Student: The target is bacterial ribosome-binding factor A: MAREYSRVDRIGDQMQRELAQLIQREVKDPRVGMVTVNDVKVSRDLGYADIYISLLSTEELTEDSPEVQDSLTVLNKASGFLRGQVGRAMKLRVVPHLRFHFDKLLGQSRKMDRLIREAVGDKPAVPRDDNDDPVSDNPERDA

The starting binder is: PSLAERFHEKWQKEFEVVKILFENGNFPDARRSARYFKTRLETALKYFPPSERGDIERLHREFLRYIRRVQ

The two are predicted to dock like this:
């Protein structure tokens, strides 16, 4: 049944939007890049929210990149402040604790680059039905 | 070229790939690519000042118009 699933997912979706705004407006540390909030997974008991981010860059970044590590360090240090702000913005009685992570689905960016090269005619195309993976913005499974 | 112009140039190419994926009926890859593309455009619109983001704003509007047509 999707009803209980949709409540936690709605909170996660709203948190994603609120955190994207709050980080851009409130986190002024120059070590923090241009943060994209890709997904928010809220635990069923509302105790924790795992926030998956990436950075806008014209170069390929990995979780080991200094820019990524610096951004994560600052965001996790600011998690208490951001938690307070998001709780107020969303009018939550119970506000999950925030944990920021690098979005490992960034490997999809490398797949996108390969698809671009193949569309221009460099290499044979990848099989179109090689997977039917869940959409990363709101997966129903294992979220 | 400015940072915004470099993103715009890169993302024009990515938009073409998104369109190709929809046109070929590769909907799982098309939807995934469109979601990431949308998120990146909207992030850029939050960070760049209005004087630097005109091309990105136009690309964002073109993308949304396209997605409304193909859905």
């Amino acid at each position: 049944m999707a009803r209980e699933y949709s409540r936690v997912d709605r909170i996660g979706d709203q948190m994603q939007r609120e955190l994207a705004q709050l980080i851009q407006r409130e986190v002024k540390d120059p070590r923090v890049g241009m943060v994209t909030v890709n997904d928010v997974k809220v635990s069923r008991d509302l105790g924790y929210a795992d926030i998956y981010i990436s950075l806008l860059s014209t170069e390929e970044l990995t979780e080991d990149s200094p820019e990524v590590q610096d951004s994560l360090t600052v965001l996790n240090k600011a998690s208490g402040f951001l938690r307070g702000q998001v709780g107020r913005a969303m009018k939550l009685r119970v506000v999950p604790h925030l944990r920021f992570h690098f979005d490992k689905l960034l490997g999809q960016s490398r797949k996108m680059d390969r698809l671009i090269r193949e569309a221009v005619g460099d290499k044979p195309a990848v099989p179109r039905d090689d997977n039917d993976d869940p959409v990363s913005d709101n997966p129903e499974r294992d979220a | 070229p400015s940072l915004a112009e470099r993103f715009h140039e890169k993302w024009q190419k990515e938009f073409e790939v998104v369109k190709i994926l929809f046109e070929n009926g590769n909907f799982p890859d098309a939807r995934r690519s469109a979601r990431y593309f949308k998120t990146r455009l909207e992030t850029a619109l939050k960070y760049f000042p209005p004087s630097e983001r005109g091309d990105i704003e136009r690309l964002h509007r073109e993308f949304l118009r396209y997605i409304r047509r193909v859905q």

Tutor: Every effect on binding here is a computed judgment of a predicted structure, and neither is measured.

Student: What does Y47A do? Binder Tyr47 lies against target Gln24 and Met34 and hydrogen-bonds to the Val35 backbone.

Tutor: It is predicted to be very harmful. The mutant cannot be placed reliably, probably because alanine supplies neither the ring's bulk nor its hydroxyl. The starting design remains our reference.

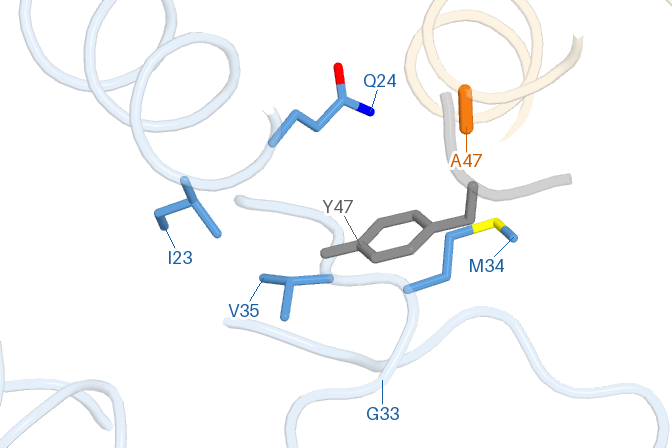
Y47A, with the old side chain gray, the new one orange, and target residues including Gln24, Met34 and Val35 blue. Here and below, any dashes link polar atoms that lie close in one sampled model; the text goes by what most predictions agree on, which may be fewer bonds.

Student: And F7L? In the binder's first helix, Phe7 touches target Met34, Leu56, Ser57 and Thr58.

Tutor: This is predicted to boost binding greatly and becomes the reference. Leucine keeps the Ser57 and Thr58 contacts, while the binder shifts, bringing its Val17 against target Arg117 and its Tyr36 against target Asn38. A smaller side chain at this loop may let both helices settle better.

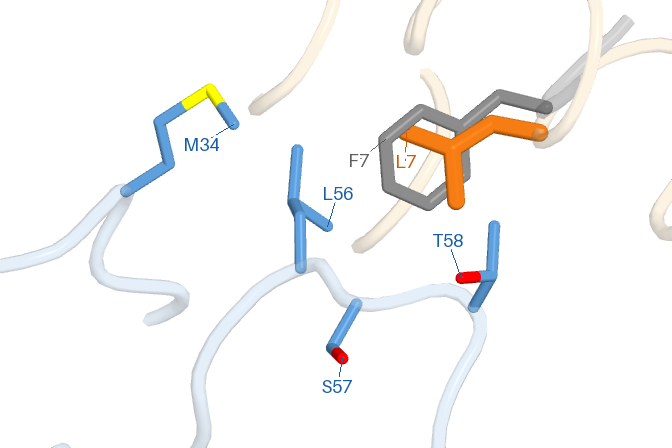
F7L beside target Met34, Leu56, Ser57 and Thr58.

Student: In the binder's second helix, Thr43 hydrogen-bonds to target Thr36 and touches Leu56. How does T43F fare?

Tutor: It is predicted to bind far more weakly, with no dependable placement. The ring probably crowds a site suited to a small polar group.

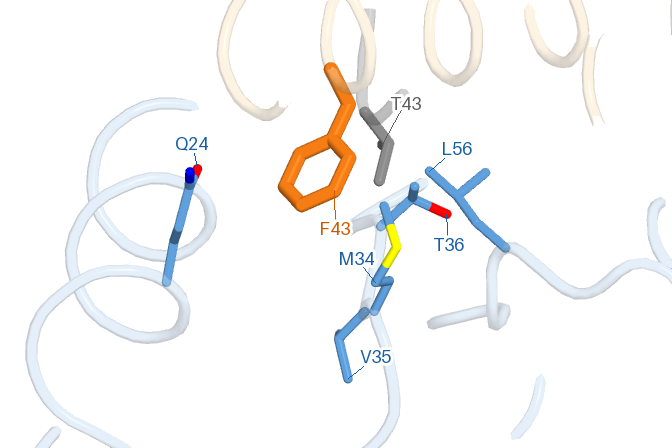
T43F near target Thr36 and Leu56.

Student: What about E14V? Binder Glu14 has no consistent target partner in the reference.

Tutor: Valine is predicted to diminish binding sharply, and the binder's position becomes uncertain. The contacts do not explain why.

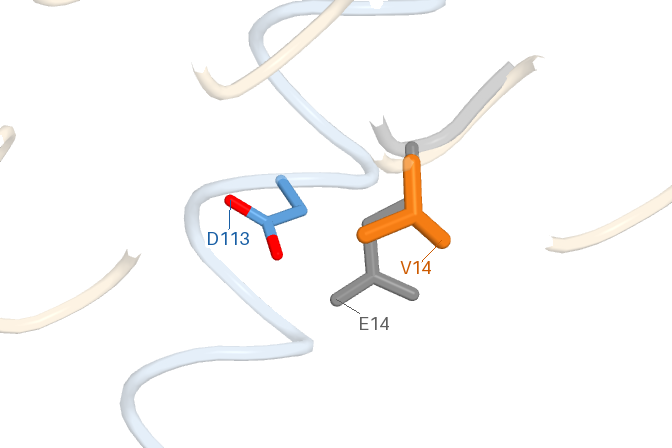
E14V overlaid on the reference pose, near target Asp113.

Student: Binder Leu21 rests against target Ile116. Does L21Y change anything?

Tutor: It is predicted to be harmless. The pose shifts, and tyrosine keeps that contact while hydrogen-bonding to target Asp113. This brings no net gain, so leucine stays.

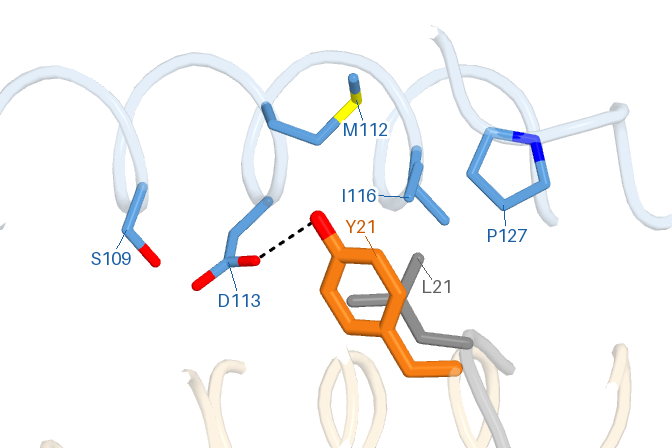
L21Y beside target Asp113 and Ile116.

Student: And T39N, where binder Thr39 touches Thr36 on a target strand?

Tutor: That is predicted to be helpful, and it joins the reference. Asparagine hydrogen-bonds to target Asn38 instead, its amide perhaps reaching a partner that threonine's hydroxyl cannot.

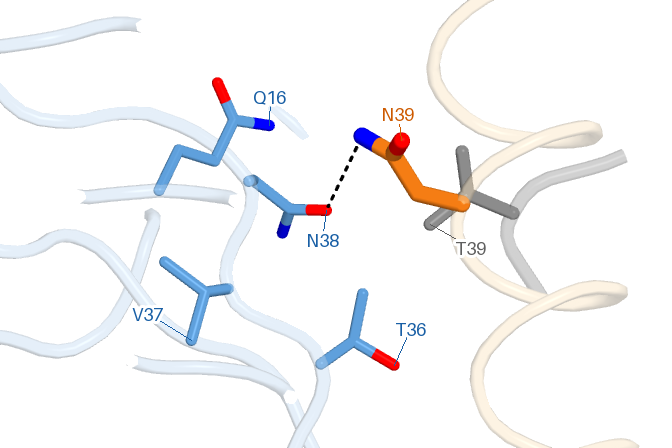
T39N near target Thr36 and Asn38.

Student: What happens with W11Y/N39S? Binder Trp11 leans on target Leu56, and binder Asn39 has that bond to Asn38.

Tutor: The pair is predicted to be very harmful. Tyrosine only grazes target Leu56, and serine scarcely reaches target Thr36 and Asn38. In the shifted pose, binder Lys10 gains a salt bridge to target Glu60, but hydrogen bonds to target Thr58 and Asp103 disappear. Both replacements may be too small, though neither can be blamed alone.

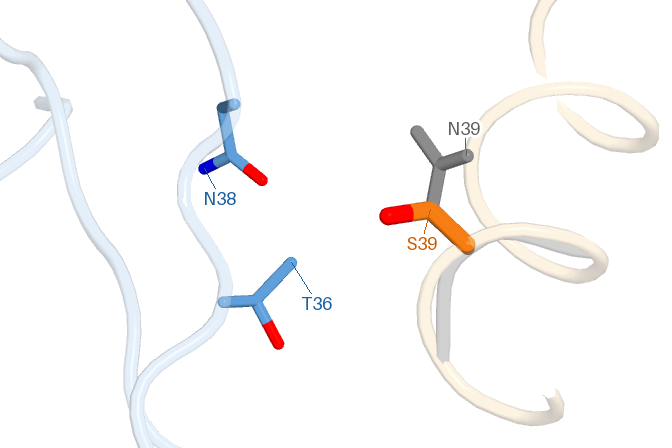
N39S near target Thr36 and Asn38, with the old binder overlaid on the new pose.

Student: Binder Asp29 only brushes Met112 on a target helix. What does D29L do?

Tutor: It is predicted to diminish binding, although leucine makes fuller contact with that methionine. Added hydrophobic contact alone seems not to suit this position.

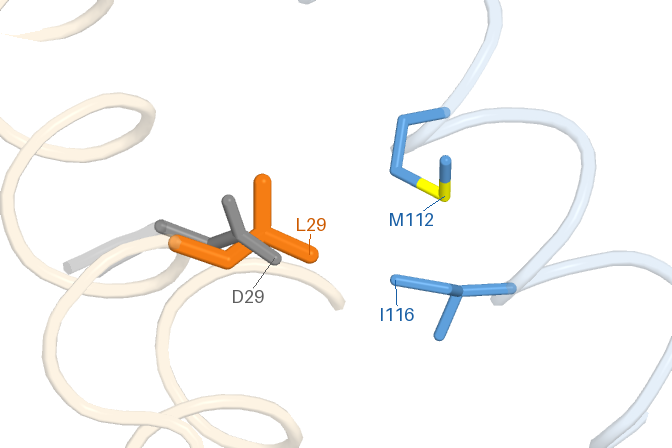
D29L beside target Met112 and Ile116.

Student: How about R35L? Binder Arg35 hydrogen-bonds to the backbone of target Asn38.

Tutor: This mutant is predicted to bind much more weakly. It adopts a different pose, with leucine just skimming target Gln24. Arginine's long reach to the strand may help orient the binder.

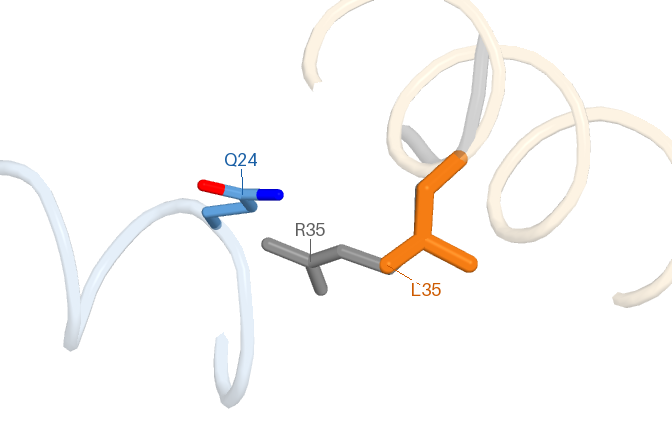
R35L near target Gln24, with the old binder overlaid on the new pose.

Student: Binder Tyr36 sits among target Asn38, Asp103, Leu106 and Ser109, hydrogen-bonding to the aspartate. What of Y36L?

Tutor: It is predicted to be very harmful. Leucine makes only glancing contact with target Asn38 and Gln108, the pose shifts, and binder Lys10 loses its bond to target Thr58. The site seems to need both a broad ring and a polar tip.

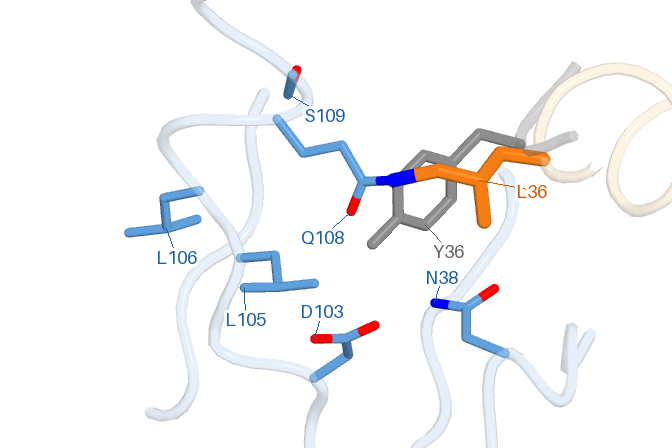
Y36L among target Asn38, Asp103, Leu106 and Gln108.

Student: And D29H/K46L? Binder Asp29 brushes target Met112, while binder Lys46 touches target Ala20, Gln21 and Gln24, with a backbone hydrogen bond to the last.

Tutor: Together they are predicted to boost binding, giving a new reference. Histidine meets target Ser109, Met112 and Ile116 and hydrogen-bonds to Asp113, while leucine retains only the Ala20 contact. Binder Tyr36 also gains a bond to the target's Leu106 backbone. Histidine's mix of packing and polarity may contribute, but this mutant cannot separate the two substitutions.

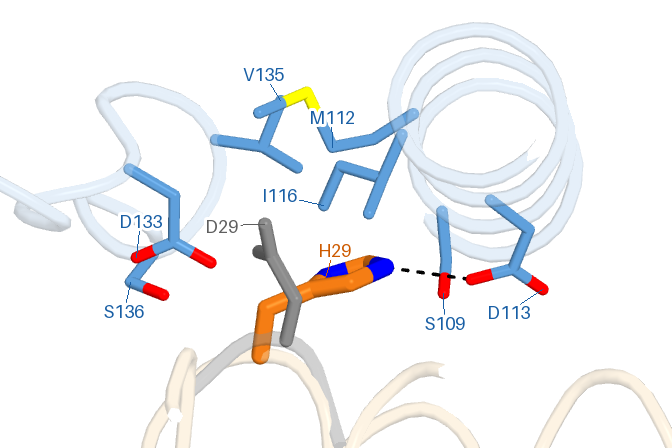
D29H near target Ser109, Met112, Asp113 and Ile116, with the old binder overlaid on the new pose.

Student: Binder Ile20 touches target Val120. Does I20V matter?

Tutor: It is predicted to be harmless. Valine keeps the contact, so the extra carbon looks dispensable. The reference is unchanged.

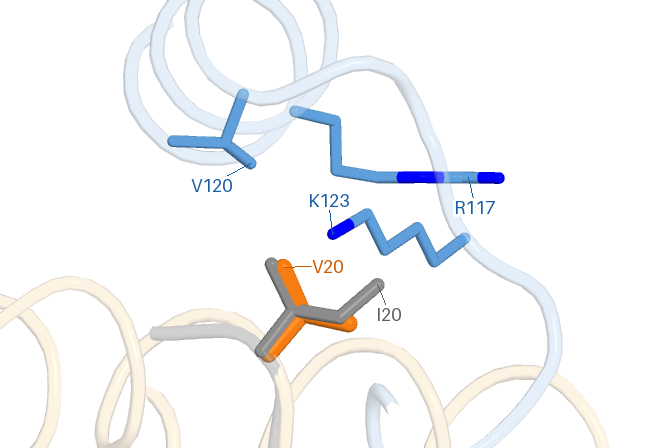
I20V beside target Val120.

Student: What about Y47W? Binder Tyr47 still touches target Gln24 and Met34 and bonds to the Val35 backbone.

Tutor: Predicted binding is about the same, and tyrosine stays. Tryptophan keeps the packing without the hydrogen bond, and binder Leu46 gains contact with target Gln21 and Gln24. Taken with alanine's result, this suggests that bulk matters more than the hydroxyl.

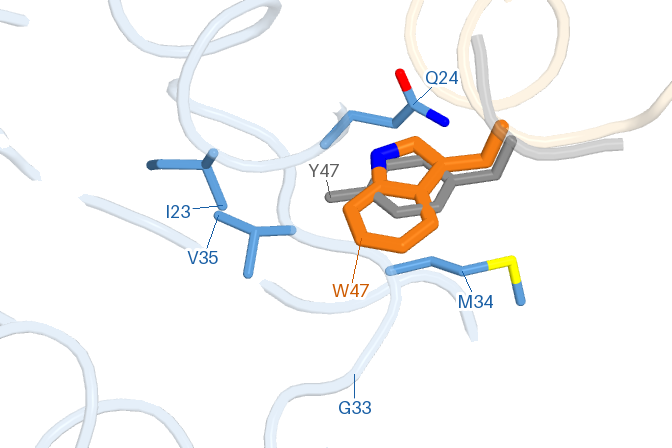
Y47W beside target Gln24, Met34 and Val35.

Student: Binder Arg40 touches target Leu56 and lies near target Arg110, another positive charge. How does R40D fare?

Tutor: The charge reversal is predicted to be harmless, and is not carried forward. Aspartate keeps the Leu56 contact and hydrogen-bonds to target Thr36, but binder Lys10 loses its bond to target Thr58, and binder Ile20 leaves target Val120. Gains and losses may cancel.

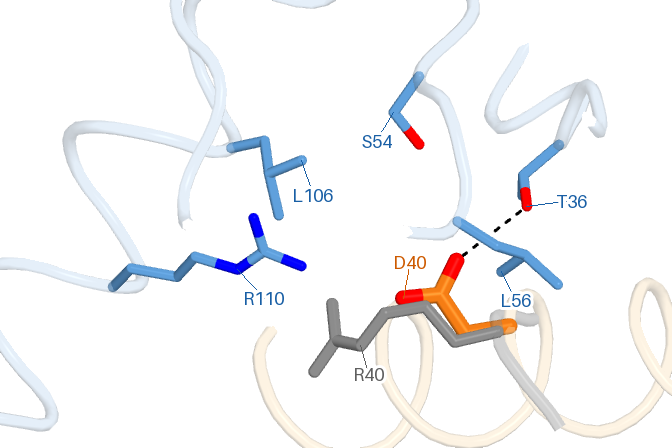
R40D near target Thr36, Leu56 and Arg110.

Student: And P28D? Binder Pro28 makes no lasting contact with the target.

Tutor: It is predicted to be neutral. Aspartate finds no regular partner either, and proline stays.

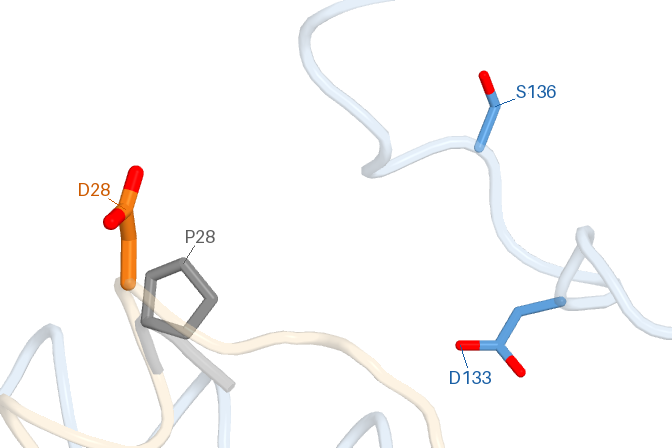
P28D with target Asp133 and Ser136.

Student: What does H29F do? Binder His29 touches target Ser109, Met112 and Ile116 and bonds to Asp113.

Tutor: The mutant is predicted to bind more weakly. Phenylalanine keeps only the Met112 and Ile116 contacts, and binder Tyr36 loses its bond to target Leu106. As with leucine here, a purely hydrophobic side chain seems insufficient.

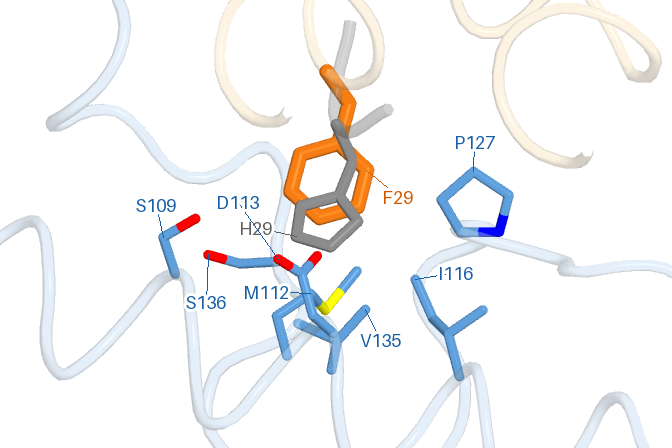
H29F beside target Ser109, Met112, Asp113 and Ile116.

Student: How about I20M/N24Y? Binder Ile20 and Asn24 both touch target Val120.

Tutor: The pair is predicted to be harmless, leaving the reference as it is. Both new side chains keep that contact and add target Ile116, and methionine also reaches target Arg117. More contact along this helix does not necessarily help.

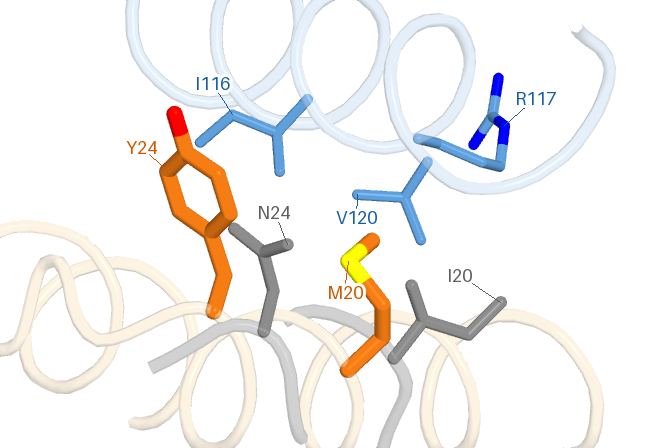
I20M/N24Y beside target Ile116, Arg117 and Val120.

Student: Which design comes out best overall?

Tutor: The one carrying F7L/D29H/T39N/K46L, predicted to bind far more tightly than the start: PSLAERLHEKWQKEFEVVKILFENGNFPHARRSARYFKNRLETALLYFPPSERGDIERLHREFLRYIRRVQ

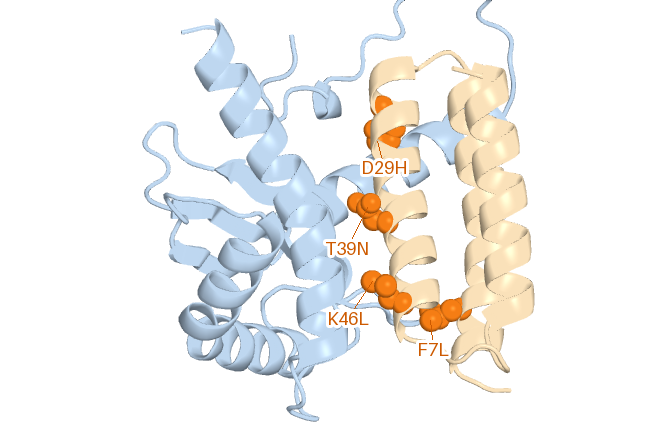
The final complex, with the target pale blue, the binder pale orange, and side chains that differ from the start as orange spheres.

Student: So what does this target want from a binder?

Tutor: The predictions favor aromatic anchors on the binder's second helix: Tyr36 bonding to target Asp103, and tyrosine or tryptophan at position 47 against target Gln24 and Met34. Along the target strand holding Thr36 and Asn38, they favor hydrogen bonds from binder Arg35, Asn39 and a compact Thr43. At the target's Leu56 to Thr58 loop, they prefer leucine to phenylalanine at binder position 7. Against the target helix carrying Asp113, they prefer a polar ring, binder His29.

Binder Trp11 and Leu46 belong to the best design, though neither is tested alone, and Glu14 is worth keeping despite its unclear role. Binder positions 20, 21, 24, 28 and 40 tolerate the substitutions tried. The predictions argue against bulk at 43, alanine at 47, leucine at 35 or 36, and purely hydrophobic side chains at 29.